The target is a HIRAN domain-containing protein from Cellulomonas.

Target sequence: MAPLRRRTPVPGHVAEGFLAAEAPALQRSFEAALRAPERAVRTPVRARLEVGHGRPGVLTLAWRNVVVGFVPPAHVTALAAQVDDAAPAALEVDGTVHRHDGLWRVWVGPVPEAGPERAAVDLDVLPAPVDTVAGVPFHGLGGPA

Starting minibinder: NKKRKKKRKILRKFKKWLKKRGLKTVPPKDIESDDISDEELNSYIELAQVYYEKGGFDPDKEQ

Structure prediction before any mutation:
Amino acid sequence: MAPLRRRTPVPGHVAEGFLAAEAPALQRSFEAALRAPERAVRTPVRARLEVGHGRPGVLTLAWRNVVVGFVPPAHVTALAAQVDDAAPAALEVDGTVHRHDGLWRVWVGPVPEAGPERAAVDLDVLPAPVDTVAGVPFHGLGGPA
Amino acid sequence: NKKRKKKRKILRKFKKWLKKRGLKTVPPKDIESDDISDEELNSYIELAQVYYEKGGFDPDKEQ
């Protein structure tokens, strides 16, 4: 039996805002999600973010059907509980897509009066591939050279 | 060459996986073009790597 789809999204709660992880690796995603005027003007864009499951213990943040970030580990437990409570409906949270240091990023939840800021912990932890081609450390994609 | 062919195969699987999840297919159809640079092709492979590492994309399970 096909699962229920296209339910009204459930609004999620984010008490303390946070910066989504892995934005440098997702710039192609931001370019795909942004509309041409938004890319040109580069002022902050309000976003409805769908929270979903990635790999075990990882939550994805999708905007306009494009993954634009991941939830940092410190925030996963609280949001995962909400995702599971909302299922099969999607959980949506408010966010702000913005530019910082030449990159697109997304802030999740309430924006501080000082504006979005980078967390003290390293949010962008995925290393570049060590081979001359990006796929070398892919398990099951041809693997290491 | 063989490396470009492998990259295209990975990206075809990635596009199918994105479609199954209702996600926008980010790699453009012109990844099949002989004119695409290695740099541009590699940028899409790097994106697929992120989805492998965190997003749940597994090309070995994709047909």
């Amino acid at each position: 039996m096909a699962p229920l789809r296209r339910r009204t999204p459930v609004p999620g709660h984010v008490a303390e805002g946070f910066l989504a992880a892995e934005a440098p690796a997702l710039q192609r995603s931001f370019e795909a999600a942004l509309r041409a005027p938004e890319r040109a003007v580069r002022t902050p864009v309000r976003a409805r973010l769908e929270v979903g499951h990635g790999r075990p213990g990882v939550l994805t943040l999708a905007w306009r059907n494009v993954v634009v970030g991941f939830v940092p580990p410190a925030h996963v437990t609280a949001l995962a509980a909400q995702v599971d409570d909302a299922a099969p409906a999607a959980l949506e949270v408010d966010g702000t897509v913005h530019r910082h240091d030449g990159l697109w990023r997304v802030w999740v939840g309430p924006v501080p009066e000082a504006g979005p800021e980078r967390a003290a912990v390293d949010l962008d932890v995925l290393p570049a591939p060590v081979d001359t081609v990006a796929g070398v450390p892919f398990h099951g994609l041809g693997g290491p050279a | 060459n063989k490396k470009r062919k492998k990259k295209r195969k990975i990206l075809r699987k990635f596009k199918k996986w994105l479609k199954k999840r209702g996600l926008k297919t980010v790699p453009p159809k012109d990844i099949e073009s002989d004119d695409i640079s290695d740099e541009e092709l590699n940028s899409y492979i790097e994106l697929a790597q992120v989805y492998y590492e965190k997003g749940g994309f597994d090309p070995d399970k994709e047909q």

All structures here were generated by computer, and all effects on binding are predictions drawn from those models rather than measurements.

## Trial 1: I45Y/G55K

In the binder's second helix, Ile45 rested against target Phe138, while Gly55 skimmed target Gly54, Arg55, Thr60 and Phe70. Replacing both was predicted to be harmful. The tyrosine only grazed Phe138. The lysine gained hydrogen bonds to target Thr60 and the His53 backbone, but binder Arg21 lost its own bond to that backbone. Neither replacement could be blamed individually.

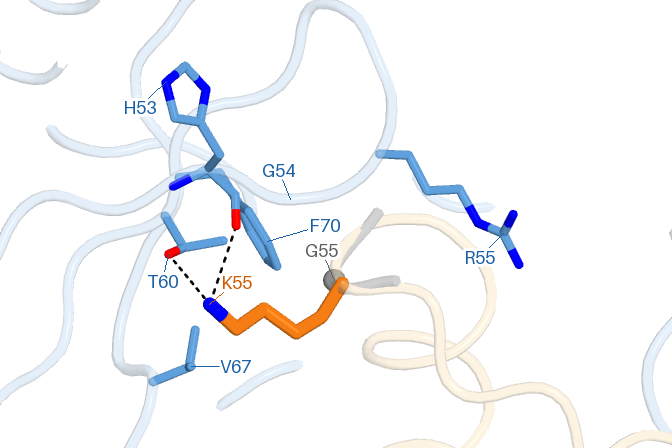
G55K near target His53, Arg55 and Thr60, with the old side chain gray, the new one orange and target residues blue. Throughout, dashed lines are the polar contacts of just the one model drawn; the text goes by what most predictions agree on, which may be fewer bonds.

## Trial 2: E40R/K54A

Binder Glu40 lightly touched target Arg28. Binder Lys54 lay against target Phe70, formed a salt bridge with Glu22 and bonded backbone to backbone with Arg55. This pair was predicted to be very harmful, leaving no reliable binding pose. A positive charge beside Arg28, the loss of lysine's long side chain, or both may have been responsible.

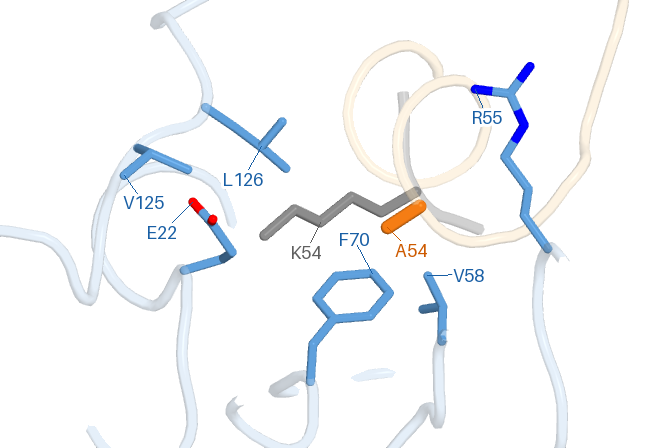
K54A beside target Glu22, Val58, Phe70 and Leu126.

## Trial 3: G56S

Gly56, in the loop after the binder's second helix, brushed target Gly54 and Arg55. Serine here was predicted to be harmful. It only grazed Arg55, and binder Arg21 lost its hydrogen bond to target His53. The turn may need glycine's backbone flexibility.

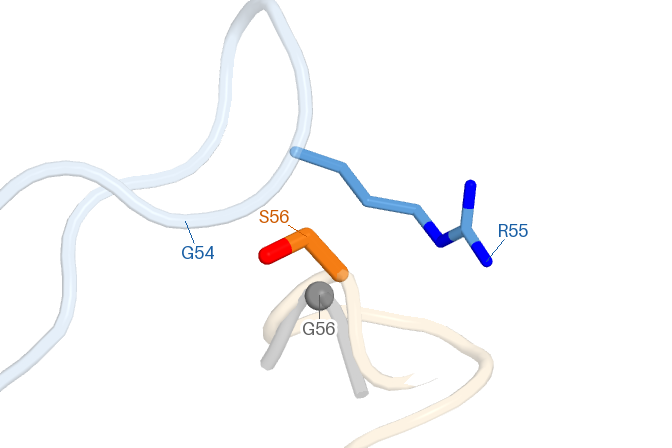
G56S next to target Gly54 and Arg55.

## Trial 4: I45L

This time Ile45, the binder residue leaning on target Phe138, was replaced alone. The change was predicted to be harmless, though it brought no gain. Leucine touched the ring more lightly, suggesting that tight packing here mattered little.

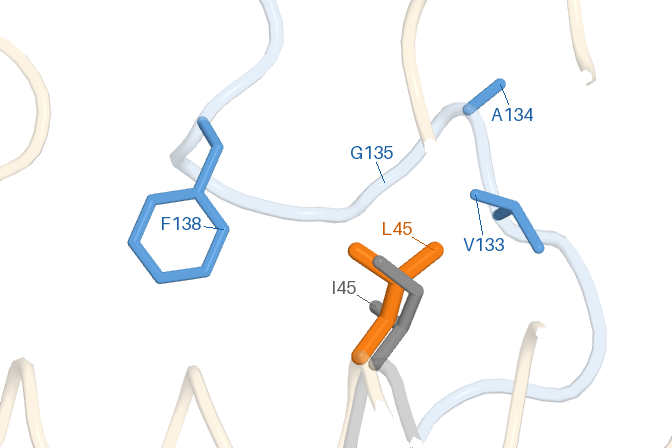
I45L near target Val133 and Phe138.

## Trial 5: L23V/K54N

Binder loop residue Leu23 packed against target Asn65 and Val67, and binder Lys54 against target Glu22 and Phe70. Together the replacements were predicted to be severely harmful, and no dependable pose emerged. Both shortened a side chain, perhaps removing nonpolar contact in two places at once.

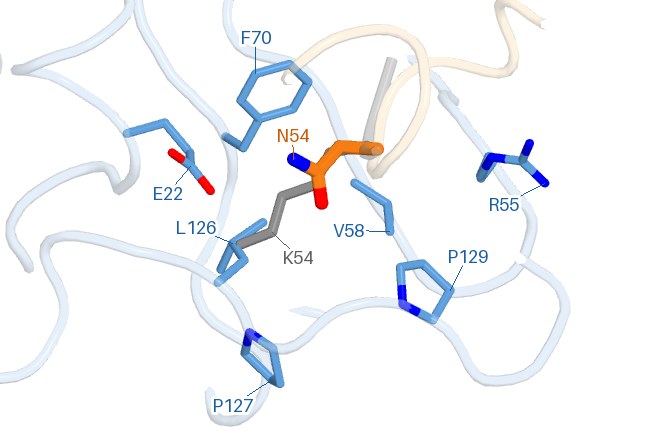
K54N among target Glu22, Val58, Phe70 and Leu126.

## Trial 6: K54L

Binder Lys54, with its salt bridge to target Glu22 and its contact with Phe70, became leucine. This was predicted to be helpful, and the variant became the running best. The binder shifted, and Leu54 nestled against target Glu22, Val58, Phe70, Leu126 and Pro129 while keeping the backbone bond to Arg55. Filling this largely hydrophobic pocket apparently outweighed the lost charge pair.

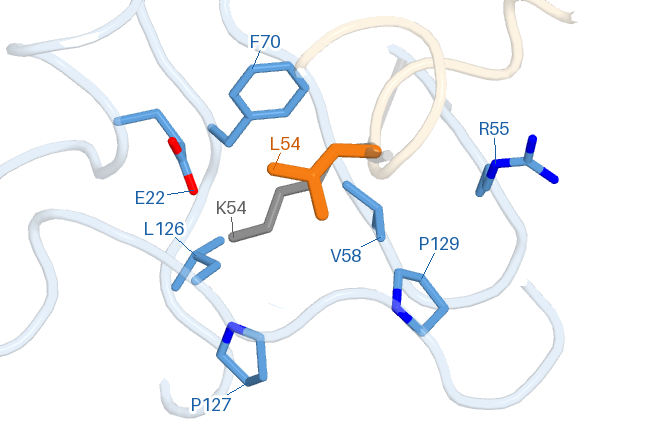
K54L with target Glu22, Val58, Phe70, Leu126 and Pro129.

## Trial 7: A48L

Ala48, in the binder's second helix, sat against target Phe138. Leucine in its place was predicted to be harmful. Despite being larger, it hardly touched the ring, and binder Ile45 lost its packing there too. A small side chain probably lets Phe138 settle close to the helix.

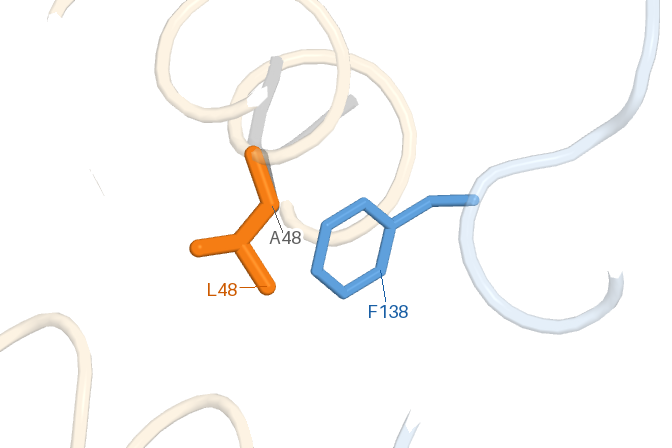
A48L facing target Phe138.

## Trial 8: Y51F

In the running best, binder Tyr51 packed against target Val67. Removing its hydroxyl was predicted to be helpful, so Phe51 was carried forward alongside Leu54. The ring kept Val67 and also reached target Leu26. The hydroxyl's original hydrogen bond to the Val67 backbone was already gone, so a fully nonpolar ring probably suited this patch better.

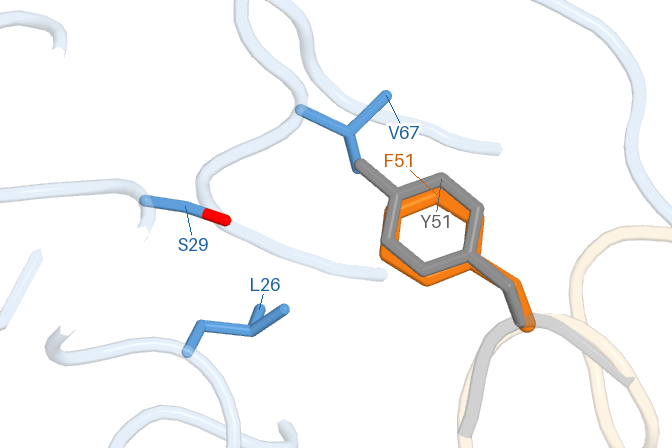
Y51F near target Leu26, Ser29 and Val67.

## Trial 9: P59K

Pro59, in the binder's final loop, lay on target Pro137 and Phe138. The prediction for lysine was that it would be harmful. It left those partners and lay against target Arg55, bringing two positive charges together. Repulsion and lost packing were both plausible costs.

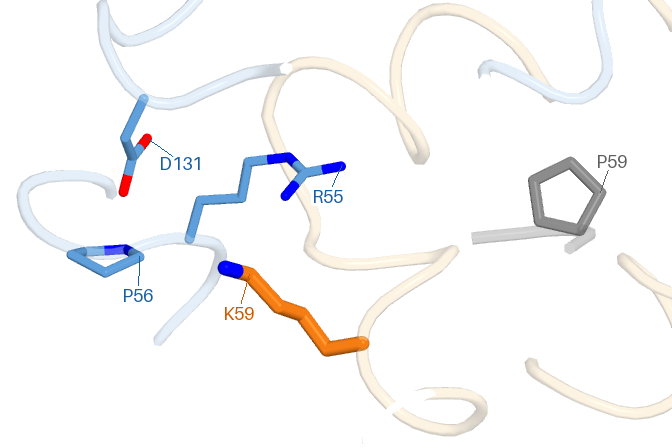
P59K near target Arg55 and Asp131, with the old binder laid onto the new pose.

## Trial 10: L23I/E53D

Binder Leu23 contacted target Asn65 and Val67, while binder Glu53 rested on target Ala128. Though chemically conservative, the pair was predicted to be highly harmful. Ile23 only skimmed its partners, and Asp53 made a backbone hydrogen bond to target Arg55 but no longer packed on Ala128. Binder Tyr52 and Pro59 also lost target Pro137. Isoleucine's different branching or aspartate's poorer fit in helices could have contributed.

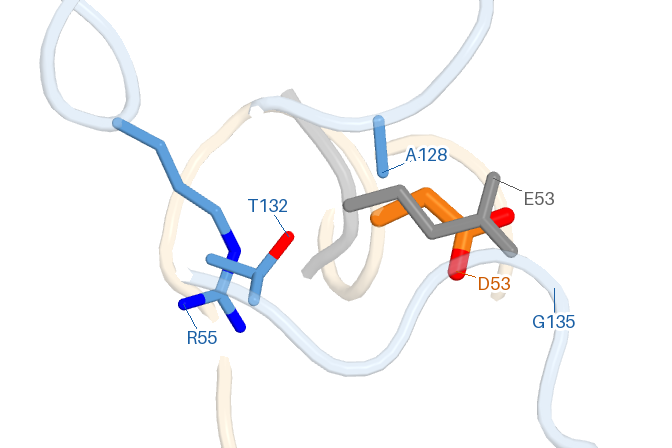
E53D near target Arg55, Ala128 and Thr132.

## Trial 11: F51Q

Binder Phe51 covered target Leu26 and Val67. Exchanging it for glutamine was predicted to be very harmful. Gln51 found no lasting contact, the pose shifted, and the binder lost packing from Leu23 to target Val67 and from Lys6 and Lys7 to target Leu141. The ring seems to have anchored the binder in a way a flexible, polar side chain could not.

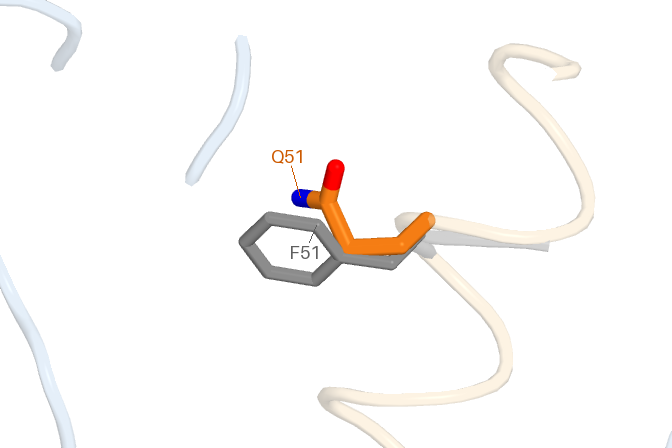
F51Q, with the old binder laid onto the new pose and no target residue near enough to draw.

## Trial 12: L47K/F51I

One helical turn apart, binder Leu47 and Phe51 both touched target Leu26, with Phe51 also on Val67. Changing them together was predicted to be strongly harmful, and the binder had no convincing pose. Adding a charge to this hydrophobic patch, removing the ring, or both could explain it.

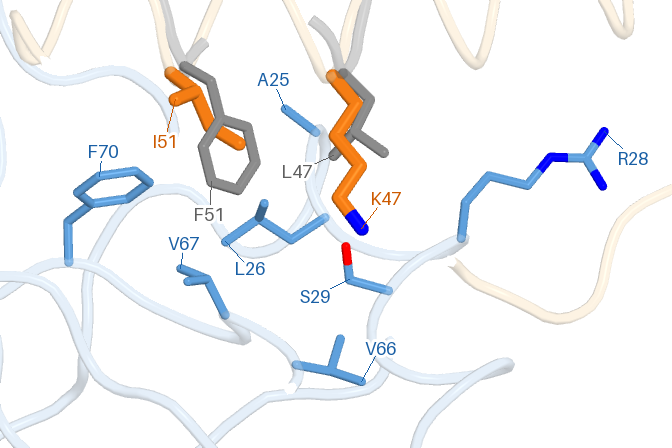
L47K/F51I near target Leu26, Arg28 and Val67, with the variant laid onto the earlier design's pose.

## Trial 13: L54A

Binder Leu54 packed among target Glu22, Val58, Phe70 and Leu126. Trimming it to alanine was predicted to be harmful. The backbone bond to target Arg55 survived, but of those four partners only Phe70 remained, supporting the idea that this pocket rewards hydrophobic bulk.

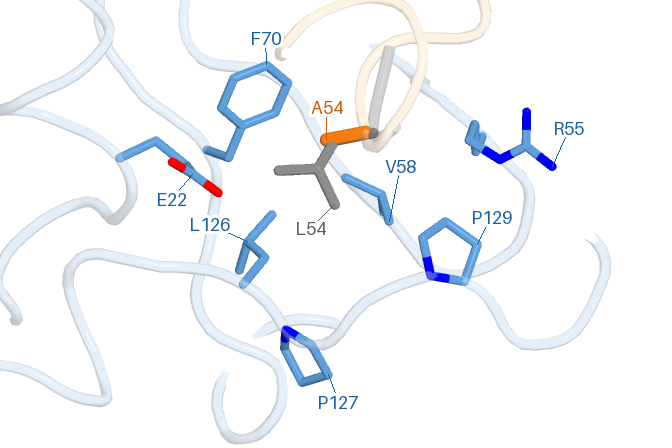
L54A with target Glu22, Val58, Phe70 and Leu126.

## Trial 14: T25N/G55A

Thr25, in a binder loop, had no consistent target partner, and binder Gly55 grazed target Gly54, Arg55 and Phe70. The combination was predicted to be helpful and became the running best. Asn25 hydrogen-bonded to target Ser29 and the Val67 backbone and packed against Val66 and Val67, although binder Leu23 and Lys24 gave up some contacts. Ala55 kept glycine's light touch. The new hydrogen bonds offered one explanation and alanine's tendency to stabilize helices another, but the two were not separated.

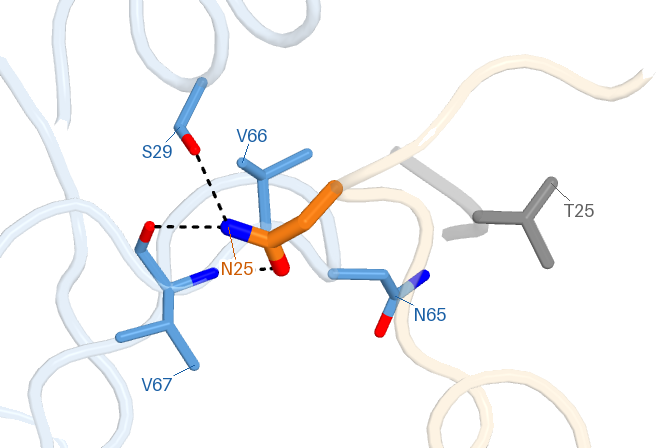
T25N beside target Ser29, Val66 and Val67, with the old binder laid onto the new pose.

## Trial 15: A48N

Binder Ala48, still against target Phe138, became asparagine. This replacement was predicted to be harmful. Asn48 held no stable contact, the binder moved, and its Ile10 lost Phe138 as well. Like leucine, asparagine was probably too large here, and its polarity suited the ring poorly.

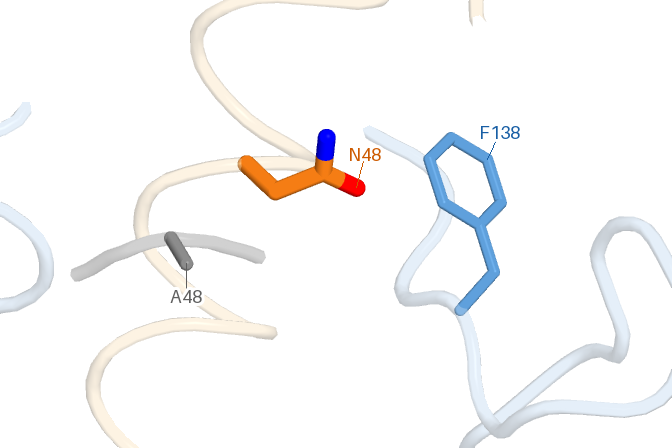
A48N next to target Phe138.

## Trial 16: I10L

Ile10, in the binder's first helix, packed against target Phe138. Leucine was predicted to be harmless, leaving the running best in place. It kept that contact, so either hydrophobic shape appeared adequate.

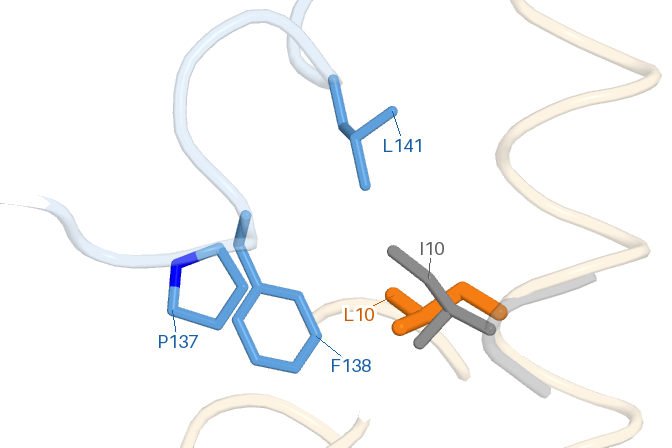
I10L near target Pro137, Phe138 and Leu141.

## Trial 17: E53Q

Binder Glu53 touched target Ala128 and hydrogen-bonded through its backbone to target Arg55. Removing its charge was predicted to be harmless, with no advantage that would carry it forward. Glutamine kept the backbone bond and traded Ala128 for target Val133, suggesting that the negative charge was dispensable.

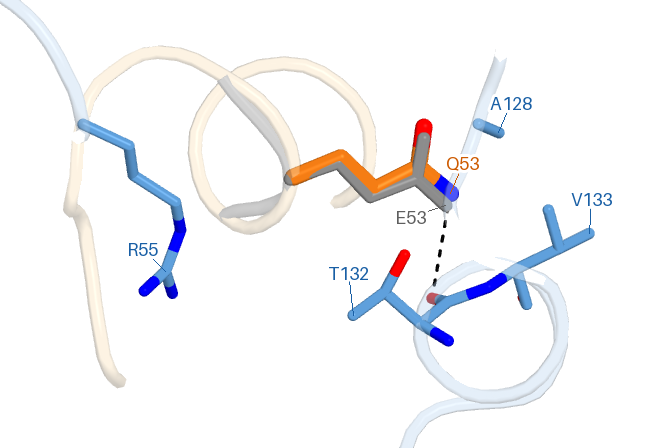
E53Q near target Arg55, Ala128 and Val133.

## Trial 18: L23H/A55G

Binder Leu23 rested on target Val67, while binder Ala55 skimmed target Gly54, Arg55 and Phe70. These replacements were predicted to be harmful. His23 packed against target Asn65 instead, and Gly55 kept the same faint contacts. Binder Arg21 regained its bond to target His53, yet that may not have offset a lost hydrophobic contact or a less stable helix end.

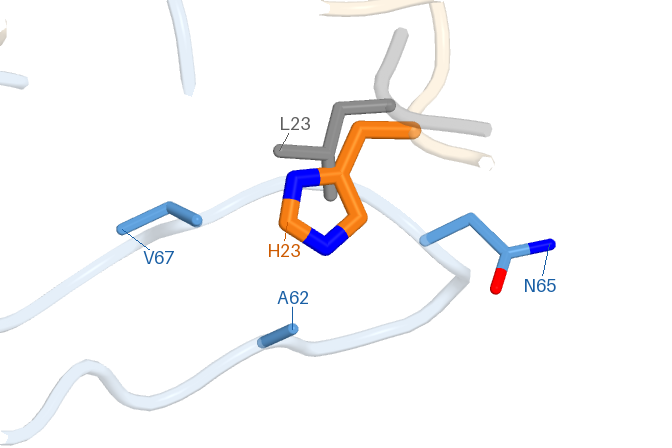
L23H near target Ala62, Asn65 and Val67.

## The final design

The best design came from trial 14 and carried T25N/Y51F/K54L/G55A. It was predicted to bind far better than the starting minibinder, with a confidently modelled interface.

Final sequence: NKKRKKKRKILRKFKKWLKKRGLKNVPPKDIESDDISDEELNSYIELAQVFYELAGFDPDKEQ

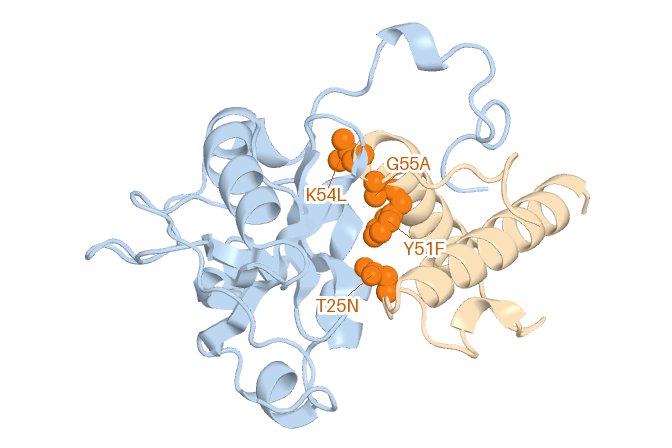
The final complex, with the target pale blue, the binder pale orange and side chains that differ from the start as orange spheres.

## What this target wants

The predictions favored two hydrophobic anchors on the binder's second helix: leucine at 54, in the pocket lined by target Val58, Phe70 and Leu126, and phenylalanine at 51, against target Val67. Beside them, the backbones of binder residues 52 to 54 hydrogen-bonded to target Arg55.

Around target Phe138, they favored a small alanine at binder position 48 and proline at 59, while positions 10 and 45 accepted isoleucine or leucine. Glycine was preferred to serine at 56, and 53 took glutamate or glutamine. Binder Asn25, bonded to target Ser29 and Val67, and Ala55 were favored as a pair. Binder Leu23, Leu47 and Glu40, the last forming a salt bridge with target Arg28, looked worth keeping, though each was only changed alongside another residue.

The predictions argued against shrinking the anchors, making position 51 polar, enlarging position 48, or placing a lysine at 59 beside target Arg55.